Interviewer: What is the target, and where does the binder sit?

Designer: It is a Streptomyces protein of the endonuclease/exonuclease/phosphatase family. The site consists mostly of loops, with some strand residues, and faces a 79-residue minibinder. All structures and outcomes here are computed, not measured.

Interviewer: The target sequence is: MRRRAGKLPKGPAAPLHRRWPVLTVCALLLGLSQPLHATRAWAPDAAPGHLRIATWNMCGVLQWNCESTGTRTEKIRALKRLAGSDRTDVVMLQEVCAGDLTDARNELGEDWHSTFLPYAVQDAEGRRTAVRCAEARRGTAGLALLALSPLTEVSAVSTRQPAVGLHRGIVCATAAALAVRVCNAHLSLPNGDRAHADREFRDDQLKSLVGAADERTVFGGDLNSAPPRSADRDSWIWPYAAYRTYRECDQRSPASRAGRATHSTGHKVDYLFTALPRTGCSVRGTGASDHSALIIQVGAPA

The starting binder is: NPALAFVNEKSLKKAEKKLKKSGADKDPEDAFFVLLSYFGGVIFEKAVSKKLIKFLVKKIGMDEKKVKKVFKKYLSIFR

This is the structural model for those sequences.
Amino acid sequence: MRRRAGKLPKGPAAPLHRRWPVLTVCALLLGLSQPLHATRAWAPDAAPGHLRIATWNMCGVLQWNCESTGTRTEKIRALKRLAGSDRTDVVMLQEVCAGDLTDARNELGEDWHSTFLPYAVQDAEGRRTAVRCAEARRGTAGLALLALSPLTEVSAVSTRQPAVGLHRGIVCATAAALAVRVCNAHLSLPNGDRAHADREFRDDQLKSLVGAADERTVFGGDLNSAPPRSADRDSWIWPYAAYRTYRECDQRSPASRAGRATHSTGHKVDYLFTALPRTGCSVRGTGASDHSALIIQVGAPA
Amino acid sequence: NPALAFVNEKSLKKAEKKLKKSGADKDPEDAFFVLLSYFGGVIFEKAVSKKLIKFLVKKIGMDEKKVKKVFKKYLSIFR
């Protein structure tokens, strides 16, 4: 079934009452109150039935062991398929080059909007430098949101980060036309254990991510972490609410902590959480990254 | 390569002390996670990972095949 592009409001432009026999006389006698006339006709309707939201680490930073995952052209084509052909309303991106994002957005068309949060490398003196993609036209690397909706209330969530090295982040925005908030995270690498929590940043970053969400939020991304199973080294970093107040895309029962692999090594490191009704979950190979895309379908709010 | 600035004599000396104190100098997987705690921001850069592998093999005396296998495993997952 083909989804409407959502680009133009459907022709609800004229909510006329049935024809009145005295319409001409009434129109002349009524000093027109403009707000009463315009209000009901022009509120854009939310898309019926569902929304689709994806997360994809596109492995766009070639010097980060991404040389064998596809060319720039192949990655942009895959992004356009994920967003456009697969009809995904919001795409959360990690390891995206700003130039590639701009080109993909332009090729998708003017109904598509994006925001970008750059990575930074911090030195011992606190100086921050951008991560540059290998080709000049690709620009700097970071996180992004790409949406078939204007993006408003864009924020970078404050997170604890390592004093030295790569700073990743969390970017949130409201997809205004879709009545949903989205938060895209790329977390730090596993750096420690419970005994060395001063070297682990993911536990605090997960608290920040979950704390940014409410009942109308879809949140997740590349969390660099295994699911919270009792025997796994990562189980202790997870906020209680992540799998209990919210549900993960591939969480098939309240107690489940399982999920399909999202990386070519057979590991799950990519996640989408929400309190919205989940109506589907897909893991899709893109042909252009070592990560699959993870795609959640949620019911539109009533 | 700006990432190589973080892998210097001082930082490697701190990492070596921790490896020996914790016993991680005897297990490539434990060693990888110790290095991750010092270099996690840059460890996935090829020039950095090559230098850290060389450090574990030449300075610490670890088996090269085991070290490379561990790095390949975890640097394919974590970025």

Each round alters the best binder so far, the template. What does arginine 79 to glycine do?

Designer: Predicted binding is weaker. The binder's terminal Arg79 forms salt bridges with the target's Glu95 and Asp290, lies against its Cys59, Trp64 and Cys66, and makes backbone hydrogen bonds to its Arg168, His186 and Asn224. Glycine offers neither charge nor reach, and the model cannot place this variant reliably.

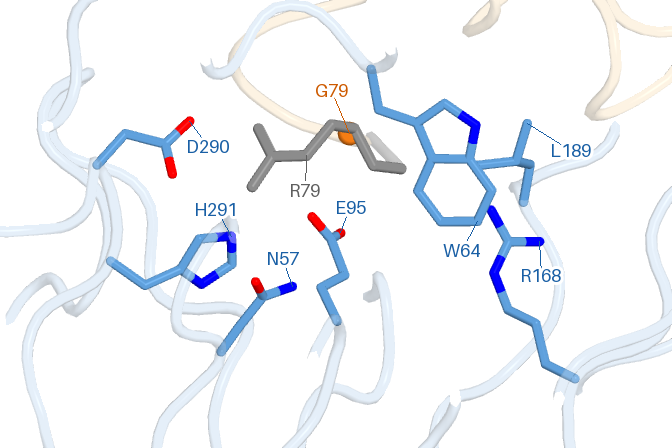
Arginine 79 to glycine near the target's Glu95 and Asp290, with the old side chain gray, the new orange and target residues blue. Only one of the repeated predictions is pictured each time, with dashes for its possible hydrogen bonds; the text follows the consensus of the predictions, so the two can differ.

Interviewer: And arginine 79 to phenylalanine?

Designer: It is predicted to bind far worse, again with no dependable placement. Bulk alone apparently cannot replace a positive charge between acidic side chains.

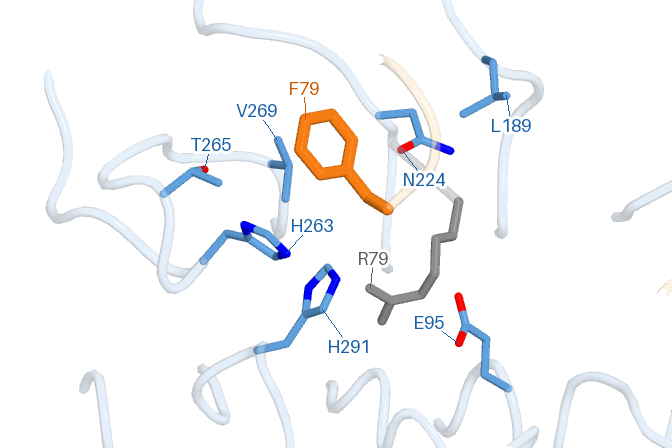
Arginine 79 to phenylalanine near the target's Glu95, Asn224 and His291.

Interviewer: What about phenylalanine 6 to proline?

Designer: Predicted binding is about the same, so the template stays. Phe6, in the binder's first helix, rests on the target's Val121, Gln122, Asp123 and Val164. Proline makes no lasting contact and the binder shifts. The contacts do not explain why this costs so little.

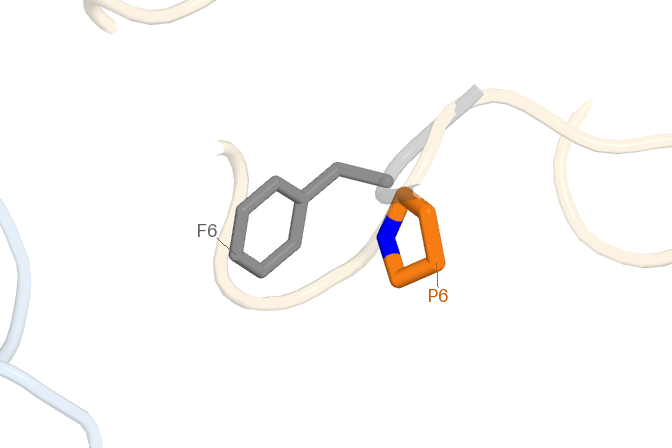
Phenylalanine 6 to proline, with the old binder laid onto the new pose.

Interviewer: What happens with alanine 5 to lysine, tyrosine 38 to valine, serine 76 to glutamate and phenylalanine 78 to tyrosine together?

Designer: This design is far more likely to bind, by the model, and becomes the template. The binder's Glu76 keeps a backbone hydrogen bond to the target's His263 and adds a hydrogen bond to its Asn65. The binder's ring at 78 stays against the target's Pro190 and Asn224, trading its Leu189 for Val269. Binder position 5 has no steady contact either way, and position 38 loses a faint one with the target's Arg199. The pose also shifts, and no single substitution can take the credit.

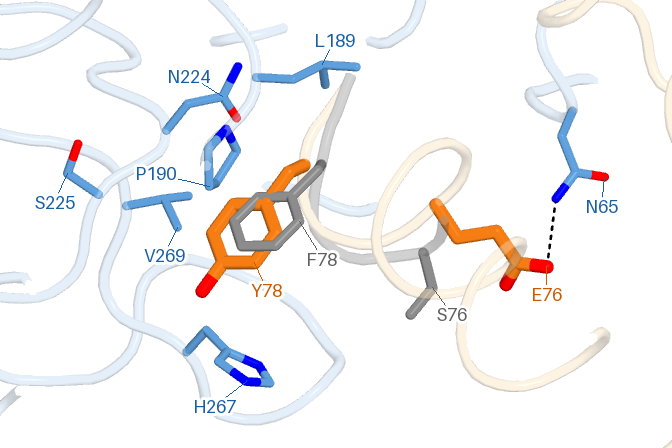
Phenylalanine 78 to tyrosine and serine 76 to glutamate near the target's Asn65, Pro190 and Val269.

Interviewer: How does phenylalanine 6 to leucine fare?

Designer: Predicted binding is stronger, and leucine is carried forward. In this template the binder's Phe6 has no stable contact, whereas Leu6 settles against the target's Val121, Asp123 and Val164. The binder moves, bringing its Pro2 onto the target's Val121 and Thr129 while losing contacts with the target's Arg194. The smaller aliphatic side chain probably fits these valines more easily.

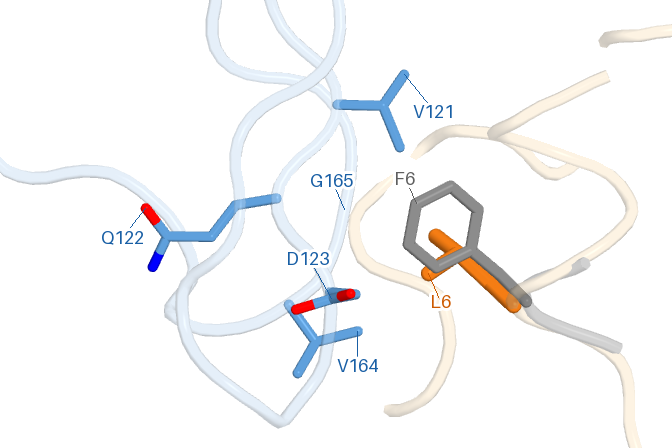
Phenylalanine 6 to leucine near the target's Val121, Asp123 and Val164, with the old binder laid onto the new pose.

Interviewer: What of alanine 3 to tyrosine, leucine 36 to serine, glutamate 76 to glutamine and arginine 79 to asparagine?

Designer: The result is far inferior by the score, and its position on the target is uncertain. In the template, the binder's Ala3 grazes the target's Val121, Leu36 meets the target's Leu189 and Asn191, and Glu76 meets the target's Thr265. Losing Arg79 is a likely cause, given the earlier rounds, but the other substitutions may contribute.

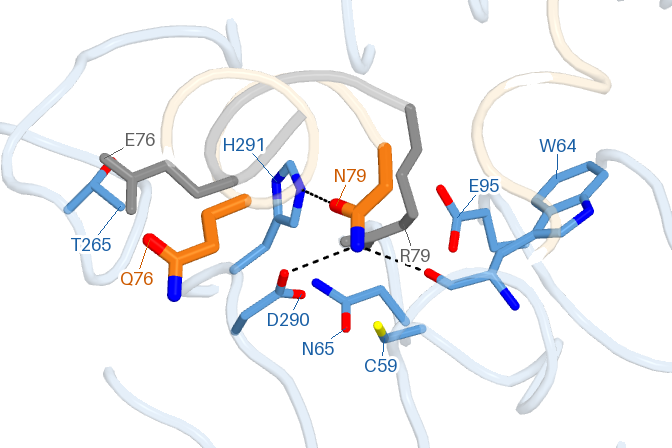
Arginine 79 to asparagine and glutamate 76 to glutamine near the target's Glu95, Thr265 and Asp290.

Interviewer: And phenylalanine 44 to isoleucine?

Designer: It is predicted to bind better and becomes the template. This binder loop residue still touches the target's Trp64, Leu166 and Leu189, though a backbone hydrogen bond to the target's Asn65 goes. The binder's Glu45 and Tyr78 gain contacts with the target's Gln63 and Val269, respectively. A compact, branched side chain may suit this hydrophobic patch and let other residues sit closer.

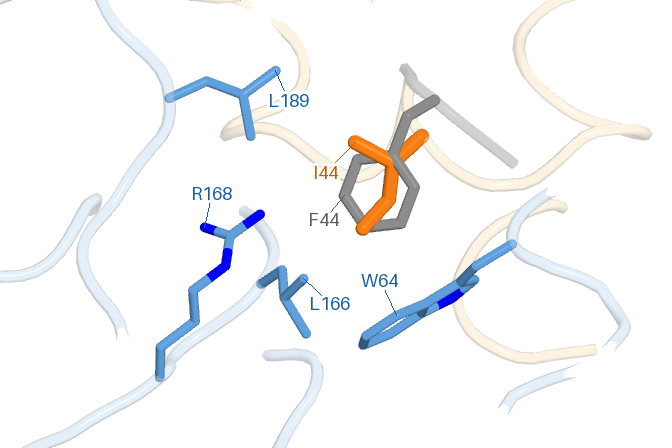
Phenylalanine 44 to isoleucine near the target's Trp64, Leu166 and Leu189.

Interviewer: How about phenylalanine 39 to isoleucine, isoleucine 44 to phenylalanine, glutamate 76 to tyrosine and tyrosine 78 to methionine?

Designer: Predicted binding is far weaker. The binder's Met78 lacks tyrosine's contacts with the target's Asn224 and Val269, and neighboring Arg79 loses its backbone hydrogen bond to that asparagine. The binder's Tyr76 gains contacts with the target's His263 and Ser264, while position 39 stays marginal. Restoring Phe44 and loosening the binder's tail may both hurt, but this round cannot separate them.

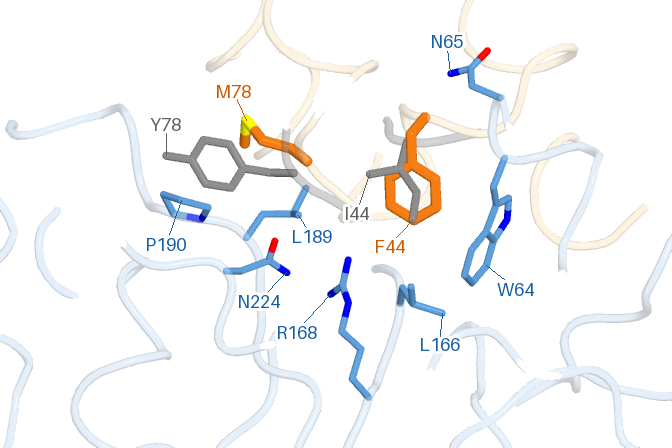
Isoleucine 44 to phenylalanine and tyrosine 78 to methionine near the target's Trp64, Leu189 and Asn224.

Interviewer: What comes of proline 2 to lysine, phenylalanine 39 to leucine, tyrosine 74 to aspartate and tyrosine 78 to phenylalanine?

Designer: That variant is less likely to bind, by the model. Binder position 2 loses the target's Val121, position 78 loses the target's Leu189, and position 74 no longer brushes the target's Arg233. Position 39 remains peripheral. Reduced hydrophobic contact could be responsible, though no substitution is isolated.

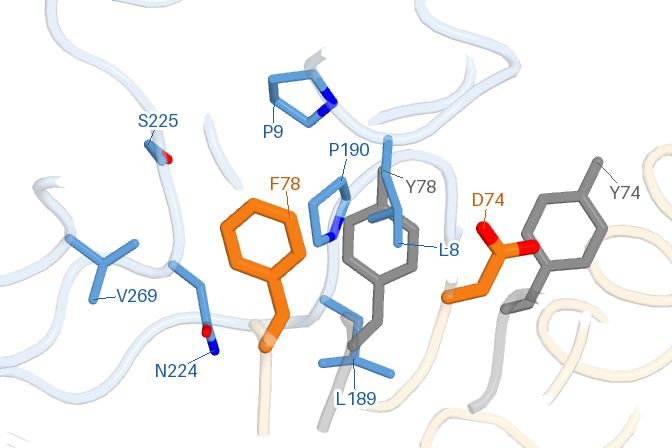
Tyrosine 78 to phenylalanine and tyrosine 74 to aspartate, with the target's Leu189, Pro190 and Val269.

Interviewer: And isoleucine 77 to glutamine?

Designer: It is about level by the score, so isoleucine stays. The binder's Ile77 leans on the target's Thr265 and His267. Glutamine leaves the threonine but hydrogen bonds to the histidine, perhaps an even trade.

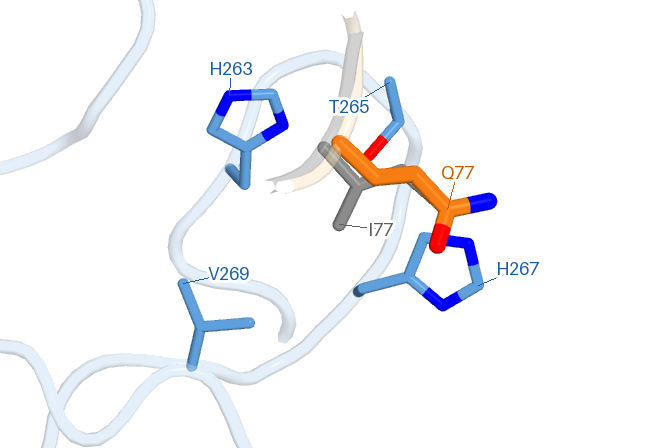
Isoleucine 77 to glutamine near the target's Thr265 and His267.

Interviewer: What does tyrosine 74 to tryptophan do?

Designer: Predicted binding hardly changes, and the template stands. The binder's Tyr74 only skims the target's Arg233, while the larger ring lies against both that arginine and the target's Pro190. Extra contact here seems to add little.

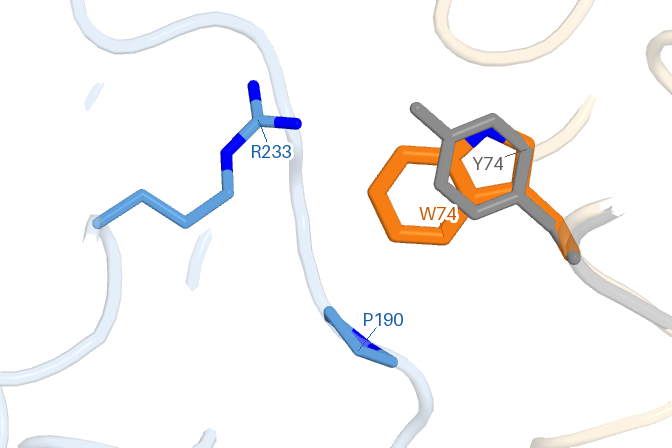
Tyrosine 74 to tryptophan near the target's Pro190 and Arg233.

Interviewer: Leucine 75 to methionine?

Designer: It is about as likely to bind, by the model, and is not kept. The binder's Leu75 just reaches the target's Leu189 and methionine has no regular partner, so there is probably little to lose.

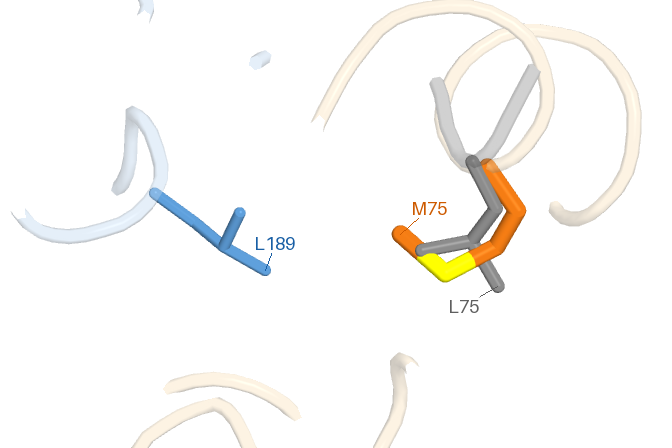
Leucine 75 to methionine near the target's Leu189.

Interviewer: How does isoleucine 77 to threonine fare?

Designer: It is predicted to bind about equally well, leaving the template unchanged. Threonine stays against the target's His267 and hydrogen bonds to its Thr265. As with glutamine, a polar bond appears to offset lost packing.

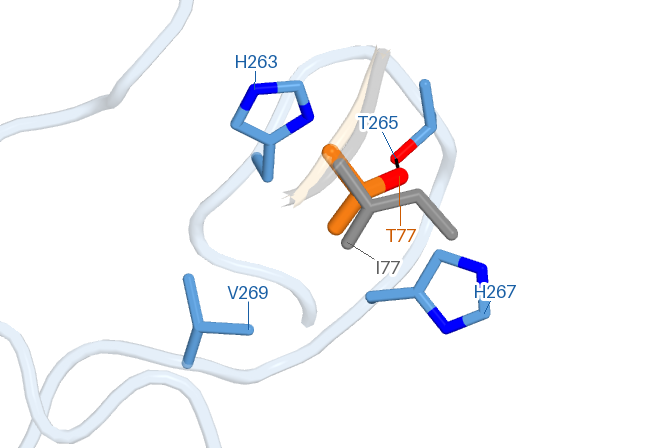
Isoleucine 77 to threonine near the target's Thr265 and His267.

Interviewer: And proline 2 to serine?

Designer: The two are comparable by the score, and proline remains. Serine exchanges proline's packing against the target's Val121 and Thr129 for a hydrogen bond to that threonine, which may compensate.

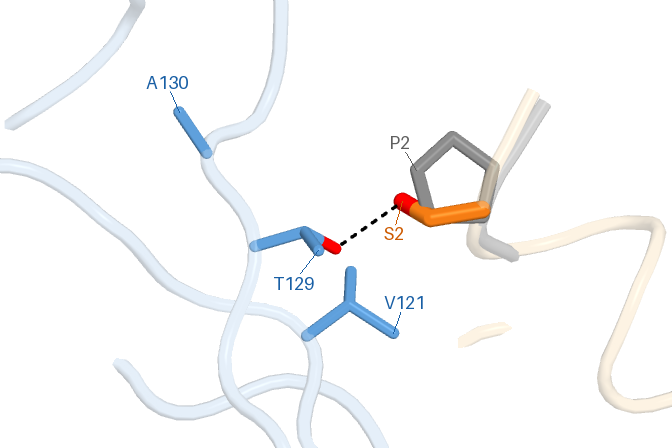
Proline 2 to serine near the target's Val121 and Thr129.

Interviewer: What about proline 2 to isoleucine, alanine 3 to glycine, leucine 6 to tyrosine and isoleucine 77 to tyrosine?

Designer: The combination is predicted to bind worse. In the binder, Ile2 keeps proline's partners, Gly3 loses a light touch on the target's Val121, and Tyr6 loses the target's Val164. The binder's Tyr77 trades the target's Thr265 for His263 and Val269. A ring at position 6 may again fit less well than leucine, and glycine can loosen a helix, but neither is tested alone here.

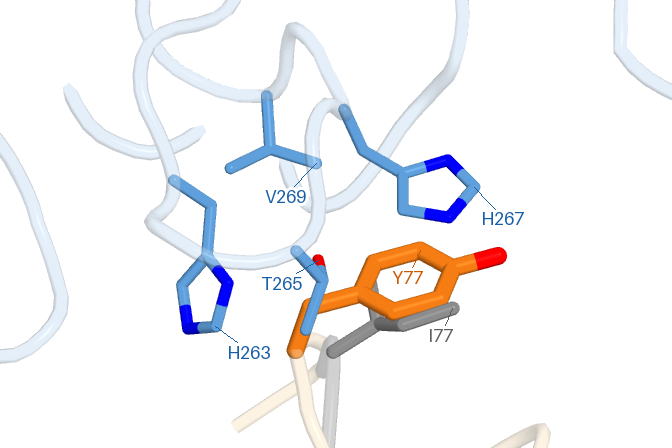
Isoleucine 77 to tyrosine near the target's His263, His267 and Val269.

Interviewer: Which design ranks highest overall?

Designer: The template carrying Lys5, Leu6, Val38, Ile44, Glu76 and Tyr78. Its predicted binding is far stronger than the starting binder's, and its interface is modelled with confidence. Its sequence is: NPALKLVNEKSLKKAEKKLKKSGADKDPEDAFFVLLSVFGGVIIEKAVSKKLIKFLVKKIGMDEKKVKKVFKKYLEIYR

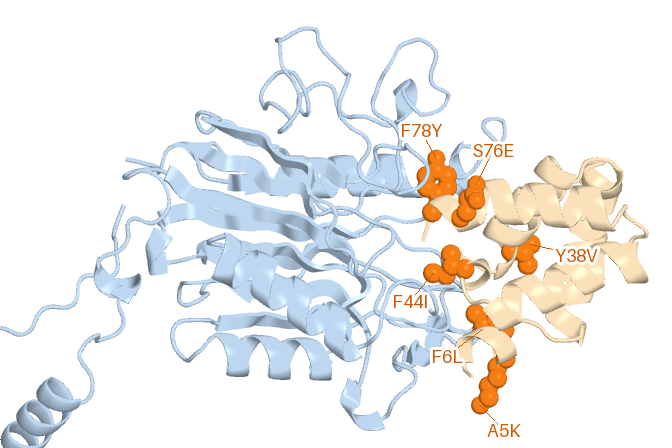
The final complex, with the target pale blue, the binder pale orange and side chains that differ from the start as orange spheres.

Interviewer: So what does this target want from a binder?

Designer: The predictions favor arginine at binder position 79, paired with the target's Glu95 and Asp290. They prefer aliphatic side chains to phenylalanine at 6 and 44: leucine against the target's Val121 and Val164, and isoleucine against its Trp64, Leu166 and Leu189. The binder's Tyr78, Glu76 and Leu36 also line the interface, although their support comes only from grouped substitutions.

Binder positions 2 and 77 accept either packing or a hydrogen bond, while 74 and 75 tolerate similar hydrophobic residues. The predictions argue against replacing Arg79 with a neutral residue, and suggest caution with rings at 6 or 44 and with giving up Tyr78.